# Reading side-chain swaps in a nanobody against holo-ACP synthase

How does a binder grip a surface that is part oily, part polar and carries both charges? This site on bacterial holo-[acyl-carrier-protein] synthase poses that problem. The target's Leu89 and Leu94 lie among glutamines, a strand running from Gln85 to Phe88 offers backbone hydrogen bonds, and positive Arg34 and negative Glu80 are both within reach.

Our binder is a nanobody, with three binding loops (CDR1, CDR2 and CDR3) on a framework. All structures and changes in binding here are computed, not measured.

Target sequence: MIIGLGIDIVDIARLEAIYSRFGRRFLEKIFTPRELSVLPDNALSHIAGRFAAKEAAVKALGTGFSRGIGPQDIETLRNENGDPQLHFLQQAALRAQSLGVARGHLSISHERSVAAAVVVLEA

Starting nanobody: EVQLVESGGGLVQTGGSLRLSCTASGSSSKIRYMGWYRQVPGTQYELVAGIYYPYTRNYEDSVKGRFTISRDNAKNTLYLQMNSLKPEDTGMYYCAGTTENSAVLSWGQGTQVTVSS

Co-folded model of the target and the binder:
Amino acid sequence: MIIGLGIDIVDIARLEAIYSRFGRRFLEKIFTPRELSVLPDNALSHIAGRFAAKEAAVKALGTGFSRGIGPQDIETLRNENGDPQLHFLQQAALRAQSLGVARGHLSISHERSVAAAVVVLEA
Amino acid sequence: EVQLVESGGGLVQTGGSLRLSCTASGSSSKIRYMGWYRQVPGTQYELVAGIYYPYTRNYEDSVKGRFTISRDNAKNTLYLQMNSLKPEDTGMYYCAGTTENSAVLSWGQGTQVTVSS
Repeated sequence: MIIGLGIDIVDIARLEAIYSRFGRRFLEKIFTPRELSVLPDNALSHIAGRFAAKEAAVKALGTGFSRGIGPQDIETLRNENGDPQLHFLQQAALRAQSLGVARGHLSISHERSVAAAVVVLEA
Repeated sequence: EVQLVESGGGLVQTGGSLRLSCTASGSSSKIRYMGWYRQVPGTQYELVAGIYYPYTRNYEDSVKGRFTISRDNAKNTLYLQMNSLKPEDTGMYYCAGTTENSAVLSWGQGTQVTVSS
């Protein structure tokens, strides 16, 4: 039943340094317009968690950001229950289809200095 | 679960045009992403074009400048205008989409496009 598993940990201070240097251009390369439209005011921890989620997702697919799969091909938005929901788009959707993925699970956790995400893919 | 129905396929000669349509029904008000994919039988599926709400369009390199994806949100309908068709565009074209509650695509049944020499 489980056909993919990924985990990623993001150092929030390192992410902040990147964001301070590149600003909105960094976010626009990583996040879809829809993801950007729902950012909270104090967004750094949220951004770190959602970036970790995208990394965990492509690790679970077994590709990383390769084979035409970029960060914007993994979308994380809240579902109708308000929980973070993973969506495979574009080339990532083809990879998930080829693996027989029927369901994807995402969990995000934060601590003072890091954000972590785990992705589990089921057939 | 969302249901997707494609139409507009057919036989056309090289250089011709077709317009594909895909109508989403069921829980279609929650649709997040829709796209067109294609397959020659016995090969891998490939992305043709995708559109995610509200604006961004991505095209596979071989179809850029010839194909145009668009969406009519009022009708929950996705379109693919295919111009300057080539024999290598022949294949089964699938509409696919996902909702806010699903990580993976739901796929239509497909519509055949055949481009003759």

Numbering is sequential along each chain rather than by an antibody scheme, and residues are the binder's unless marked as the target's. Each design is built on and compared with the parent sequence, the best so far.

## Tyr33 to Arg, Gly50 to Ile, Thr98 to Ile and Ser102 to Glu

Do these swaps make the binder less effective?

Prediction: Yes, far less effective.

The design has no reliable placement on the target. In the parent, CDR1's Tyr33 rests against target Leu89 and Gln90, hydrogen-bonding to the latter, and CDR3's Ser102 bonds through its backbone to target His87. Gly50 and Thr98 only graze the surface. No single swap can be blamed.

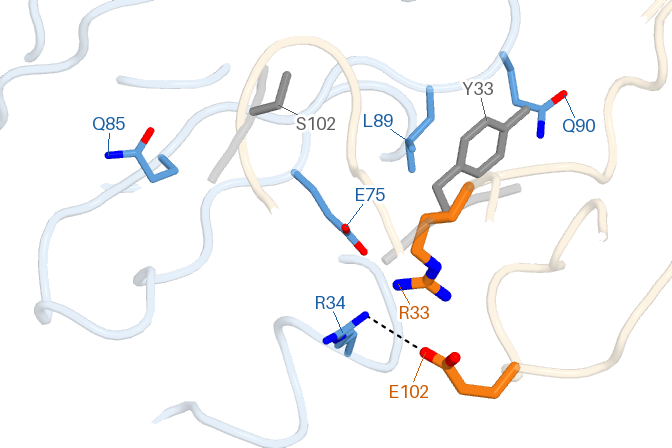
Tyr33 to Arg and Ser102 to Glu near target Arg34, Gln85, Leu89 and Gln90, with old side chains gray, new ones orange and target residues blue. Only one of the repeated predictions is pictured each time, with dashes for its possible hydrogen bonds; the discussion ignores those that don't recur across predictions.

## Tyr33 to Phe and Ile51 to Glu

Does this version improve on the parent's binding?

Prediction: No, binding declines sharply.

No dependable pose emerges. Phenylalanine lacks the hydroxyl that Tyr33 can offer target Gln90. CDR2's Ile51 has no lasting target contact, but a charge there might disturb the nanobody's fold.

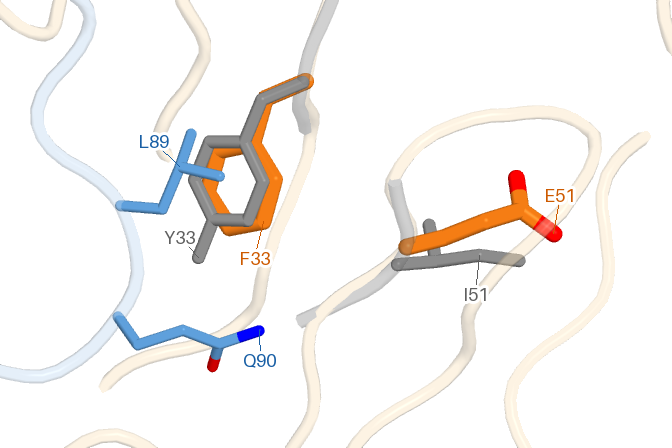
Tyr33 to Phe and Ile51 to Glu, with target Leu89 and Gln90.

## Gly50 to Ser and Ser102 to Leu

Which word fits this design's binding: stronger or weaker?

Prediction: Much weaker.

Its position on the target is uncertain. Both swaps add bulk, at Gly50 beside target Gln90 and at Ser102 beside target His87, so crowding is a possible cause.

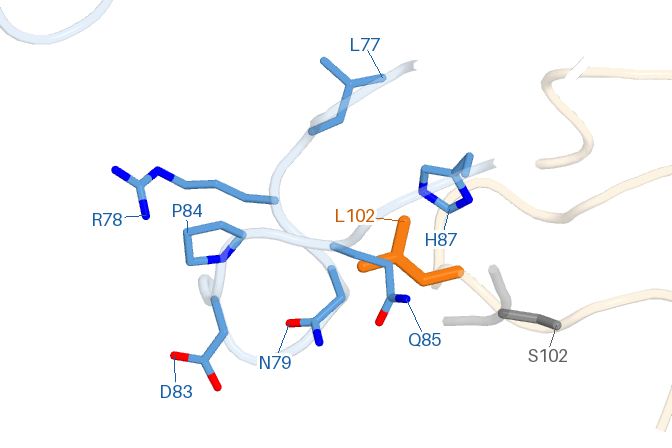
Ser102 to Leu, laid onto the parent's pose, near target Asn79, Gln85 and His87.

## Tyr33 to Phe and Glu100 to Asn

Would these swaps help or hurt the interaction?

Prediction: Hurt, badly.

CDR3's Glu100 sits against target Glu80, so neutral asparagine should ease a repulsion. Yet the design finds no convincing pose. The missing Tyr33 hydroxyl is a suspect, though it is not tested alone.

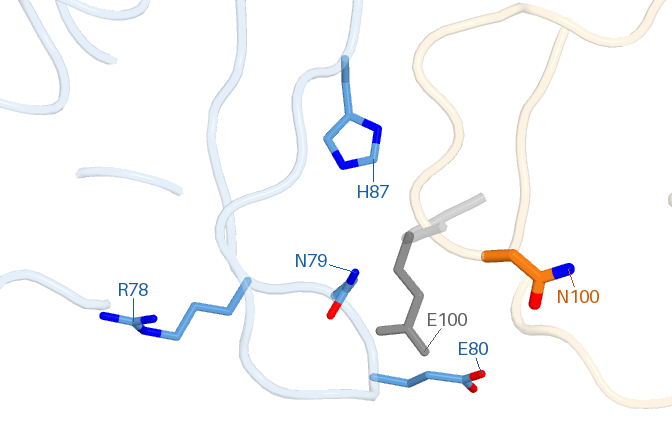
Glu100 to Asn, laid onto the parent's pose, near target Asn79, Glu80 and His87.

## Glu100 to Gly and Ser102 to Asn

Weaker or stronger: the binder with these swaps?

Prediction: Far weaker.

Again the placement is unreliable. Glycine removes the like charge beside target Glu80 but may loosen CDR3, while asparagine could unsettle the backbone bond from position 102 to target His87.

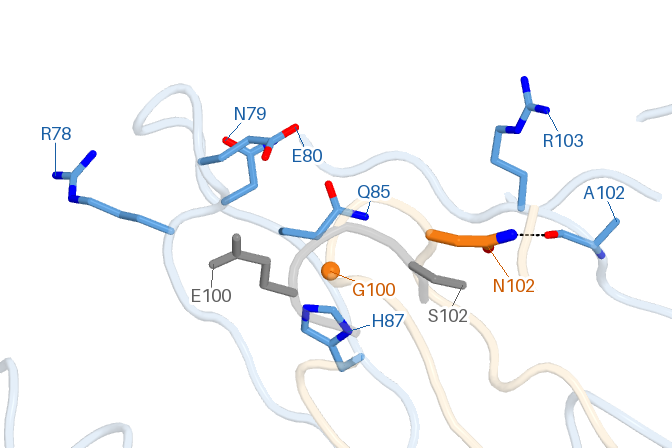
Glu100 to Gly and Ser102 to Asn near target Glu80, Gln85 and His87.

## Arg32 to Lys and Thr98 to His

Does this pair hurt binding?

Prediction: Yes, it hurts.

CDR1's Arg32 touches target Leu77 and hydrogen-bonds to target Arg34 and the Arg78 backbone, whereas lysine merely brushes that Arg34. His98 gains contact with target His87 and Leu89, apparently too little to compensate. Tyr37 also loses its bond to the target's Gln90 backbone.

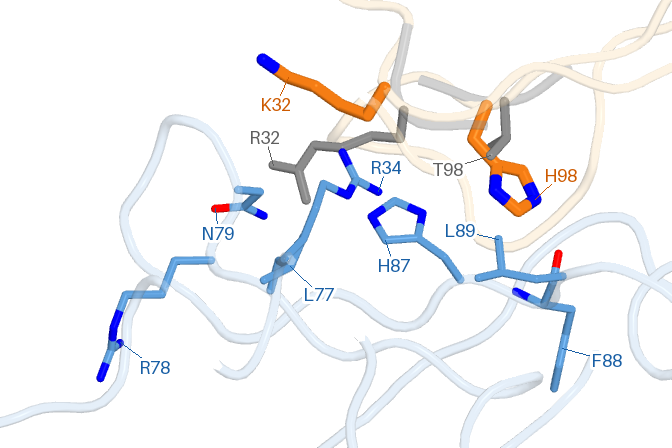
Arg32 to Lys and Thr98 to His near target Arg34, Arg78, His87 and Leu89.

## Gly50 to Asp and Tyr53 to Phe

Do these CDR2 swaps leave the binder less effective?

Prediction: Yes, much less effective.

No trustworthy pose results. Tyr53 lies against target Arg34 and bonds to it through the backbone, which phenylalanine could also do. That casts suspicion on the charge introduced beside target Gln90 at position 50.

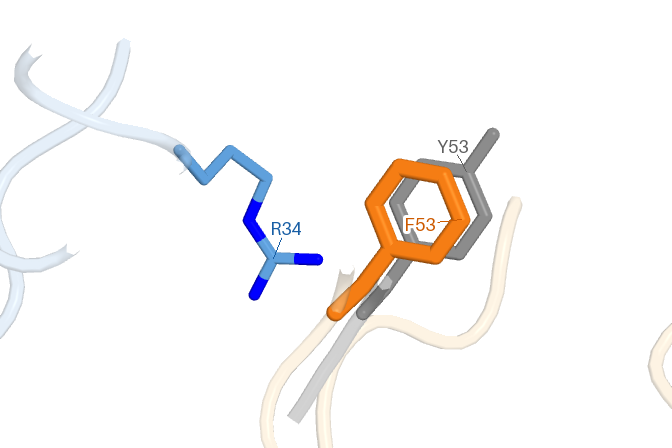
Tyr53 to Phe, laid onto the parent's pose, with target Arg34.

## Asn58 to Lys and Ala103 to Thr

Compared with the parent, does this version bind better?

Prediction: Yes, binding improves.

CDR2's Lys58 keeps asparagine's contact with target Gln90 and adds a salt bridge to target Asp73. In CDR3, Thr103 keeps alanine's backbone pairing with target Phe88 and adds hydrogen bonds to target Gln85 and the backbones of Leu86 and Gly104. A small side chain with a hydroxyl seems well suited to these strands. Either swap may drive the gain, and both enter the parent sequence.

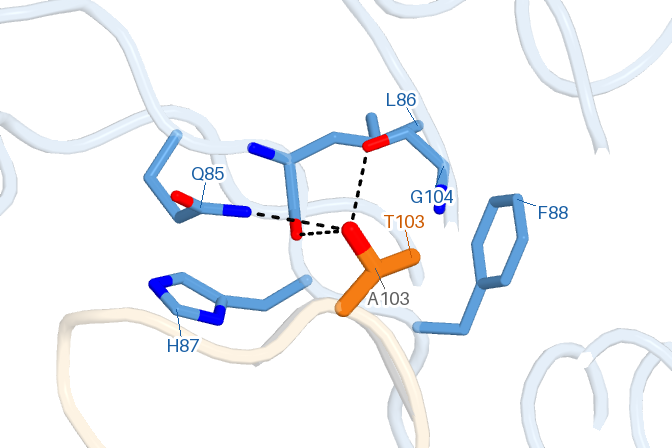
Ala103 to Thr with target Gln85, Leu86, Phe88 and Gly104.

## Arg32 to Glu, Thr98 to Gln, Asn101 to Tyr and Thr103 to Phe

Is stronger or weaker the word for this design?

Prediction: Weaker, by a wide margin.

Glu32 forms a salt bridge with target Arg34, and Gln98 reaches the target's Phe88 backbone. But Tyr101 gives up asparagine's bonds to target Glu80, Phe103 loses threonine's hydrogen bonds and strand pairing, and the binder shifts. The new rings may be too bulky for the old arrangement.

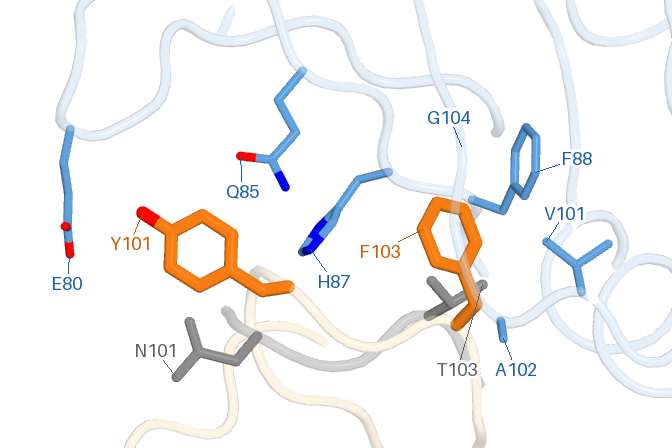
Thr103 to Phe and Asn101 to Tyr, with the old binder laid onto the new pose, near target Glu80, Gln85 and Phe88.

## Arg32 to Tyr and Thr103 to Val

Would this pair help or hurt?

Prediction: Neither, really.

Tyr32 removes a positive charge beside target Arg34, settles against target His87 and Leu89, and bonds to target Glu75. Val103 has threonine's shape without its hydroxyl and loses its hydrogen bonds. A gain may be cancelling a loss. The parent sequence stays.

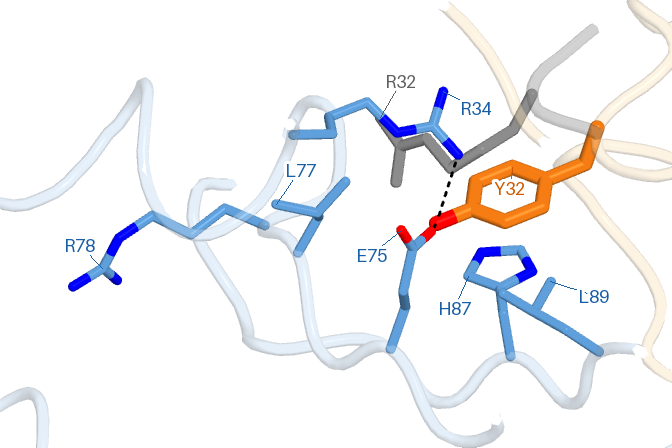
Arg32 to Tyr with target Arg34, Glu75, His87 and Leu89.

## Tyr33 to Phe and Glu100 to Asn, alongside Lys58 and Thr103

Weaker or stronger: the current parent with this pair?

Prediction: Much weaker.

Once more there is no reliable pose. In this parent, Glu100 still adjoins target Glu80, but Tyr33 touches only target Leu89, so a lost bond to target Gln90 cannot be the whole story. The contacts leave this result unexplained.

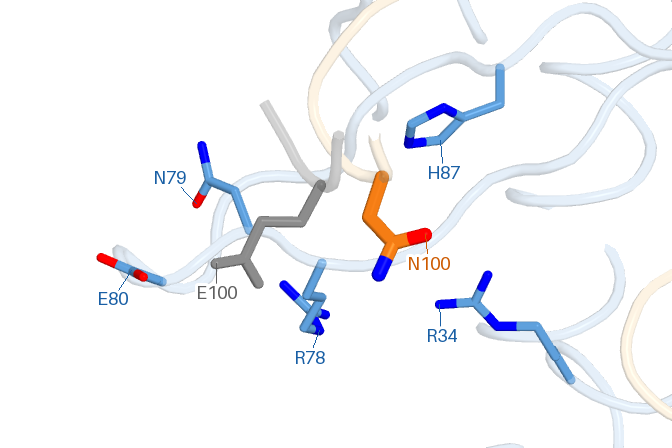
Glu100 to Asn near target Arg34, Asn79 and Glu80.

## Thr99 to Asp and Asn101 to Asp

Do these CDR3 swaps hurt binding?

Prediction: Yes, severely.

Asp99, like threonine, only skims target His87. Asp101 loses asparagine's hydrogen bonds to target Glu80, and the binder moves. With acids at 99, 100 and 101, the loop is probably repelled by that glutamate.

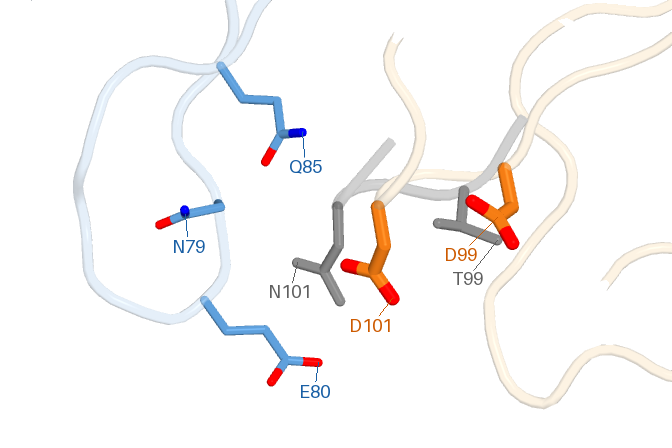
Asn101 to Asp and Thr99 to Asp near target Asn79, Glu80 and Gln85.

## Arg32 to Val, Gly50 to Arg, Tyr52 to Ile and Asn101 to Tyr

Is the binder less effective with these swaps?

Prediction: Yes, far less effective.

Val32 holds target Arg34 but loses arginine's other contacts. Ile52 lets go of target Leu89, and Tyr101 touches target Glu80 without hydrogen-bonding to it. Arg50 presses against target Gln90, perhaps displacing Lys58, which loses its salt bridge. The blame may be shared.

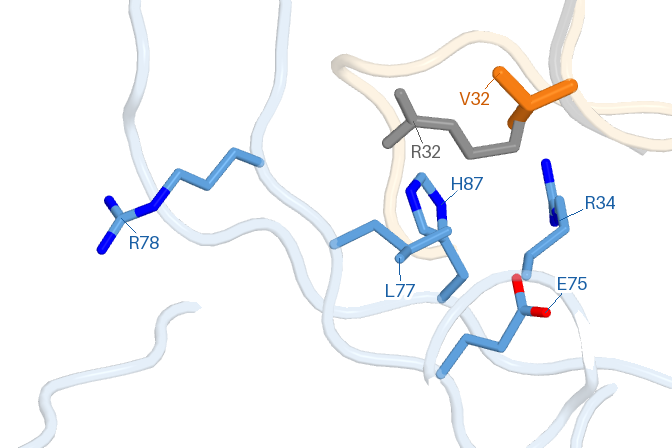
Arg32 to Val near target Arg34, Leu77, Arg78 and His87.

## Arg32 to Phe and Glu100 to Asp

Does this version bind better than the parent?

Prediction: Yes, binding improves.

Phe32 gives up arginine's hydrogen bonds and lays an uncharged ring against target Arg34, His87 and Leu89. The acid at 100, previously beside target Glu80, now forms a salt bridge with target Arg34. Together the swaps appear to replace repulsion with attraction, and both are carried forward.

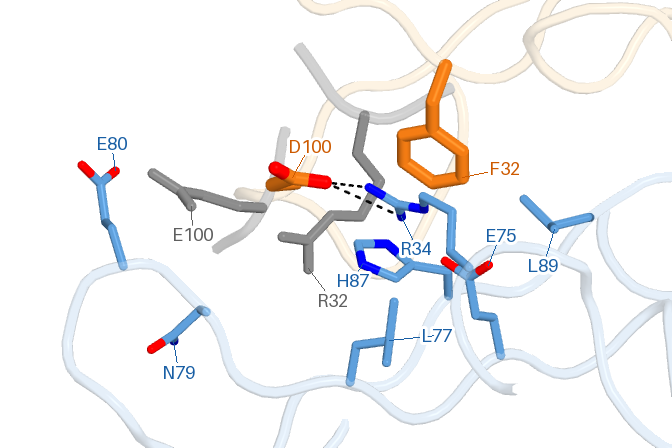
Arg32 to Phe and Glu100 to Asp near target Arg34, Glu80, His87 and Leu89.

## Pro54 to Tyr, Thr98 to Ile, Asp100 to Glu and Asn101 to Thr

Which word fits here: stronger or weaker?

Prediction: Stronger.

Ile98 fits against target His87 and Leu89, where threonine made only glancing contact. Glu100 keeps the salt bridge to target Arg34, so the Phe32 background, more than the acid's length, seems to permit it. Thr101 loses the bond to target Glu80. Tyr54 makes no steady contact, though neighboring Tyr55 now meets target Pro33. Added nonpolar contact may explain the gain, and all four swaps join the parent sequence.

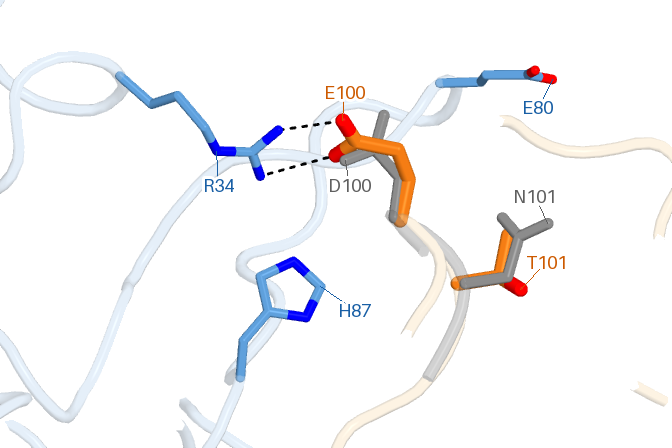
Asp100 to Glu and Asn101 to Thr with target Arg34, Glu80 and His87.

## Phe32 to Tyr and Thr103 to Pro

Would these swaps help or hurt the interaction?

Prediction: Hurt, greatly.

The design has no dependable placement. Tyrosine at 32 was accommodated earlier, making proline the likelier cause. It lacks both threonine's hydroxyl and the backbone NH useful for pairing with target Phe88.

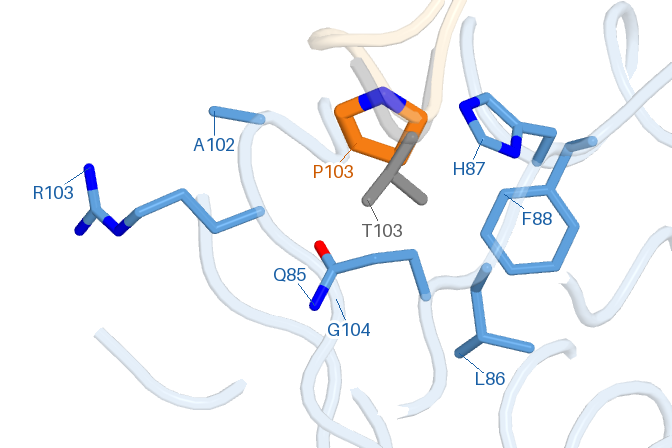
Thr103 to Pro near target Gln85, Leu86, Phe88 and Gly104.

## Tyr52 to Ser and Tyr54 to Ser

Weaker or stronger: the binder with these serines?

Prediction: Weaker.

Ser52 no longer reaches target Leu89. Position 54 has no steady contact either way, but Tyr55 slips off target Pro33, suggesting that the rings may also support CDR2's shape.

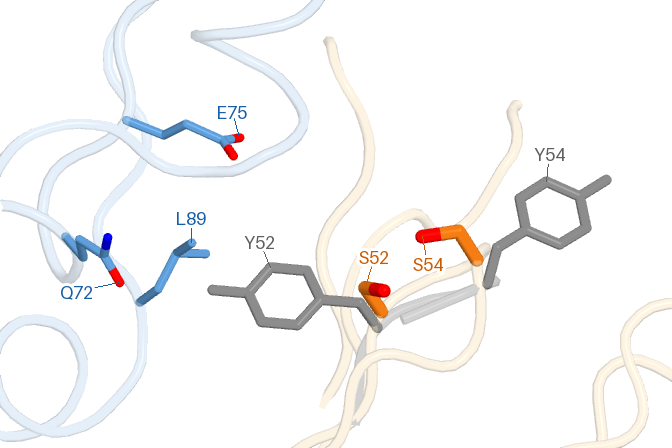
Tyr52 to Ser and Tyr54 to Ser near target Gln72, Glu75 and Leu89.

## Glu100 to Asp and Leu105 to Pro

Does this pair hurt binding?

Prediction: Yes, it hurts.

Asp100 keeps the salt bridge to target Arg34, and Pro105 still touches target Ala93. Although Tyr52 gains contacts, Thr103 loses its bond to target Gln85 and Tyr55 leaves target Pro33. Since aspartate served well before, proline may be distorting CDR3.

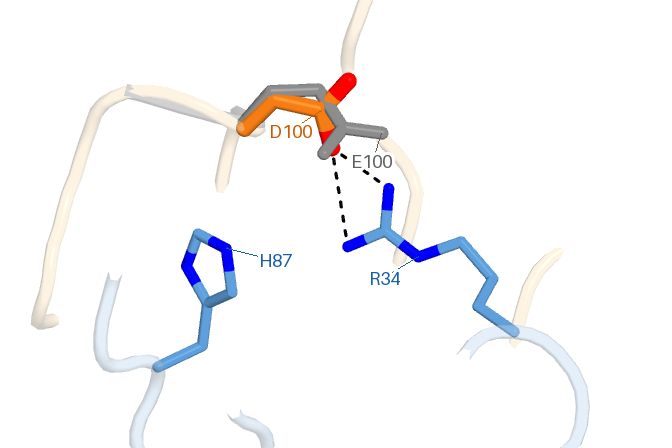
Glu100 to Asp with target Arg34 and His87.

## What this target wants

The best design carries Phe32, Tyr54, Lys58, Ile98, Thr101 and Thr103, with position 100 back at glutamate. It is predicted to bind far better than the start, through a confidently modelled interface.

Final nanobody: EVQLVESGGGLVQTGGSLRLSCTASGSSSKIFYMGWYRQVPGTQYELVAGIYYYYTRKYEDSVKGRFTISRDNAKNTLYLQMNSLKPEDTGMYYCAGITETSTVLSWGQGTQVTVSS

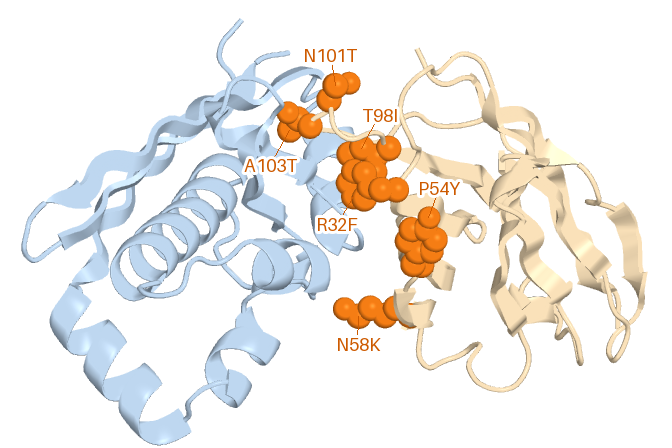
The final complex, with the target pale blue, the binder pale orange and side chains that differ from the start as orange spheres.

The predictions favor covering target Leu89 with rings at 32, 33 and 52 and isoleucine at 98. Near target Arg34, they favor an uncharged ring at 32 together with an acid at 100. Along the target's strand, they favor serine at 102, bonding to target His87, and threonine at 103, pairing with target Phe88 and bonding to its neighbors.

Tyr33 and the framework's Tyr37 and Leu47 hold target Gln90, while Val104, Leu105 and Trp107 meet target Val101, Ala93 and Gln97, respectively. Lys58's salt bridge is absent from the final interface, so its role is uncertain.

The predictions disfavor designs that replace Tyr33, Gly50, Tyr52 or Ser102, crowd acids near target Glu80, put bulky rings at 101 or 103, or add proline at 103 or 105. Because every swap comes with others, these preferences are inferences from combinations.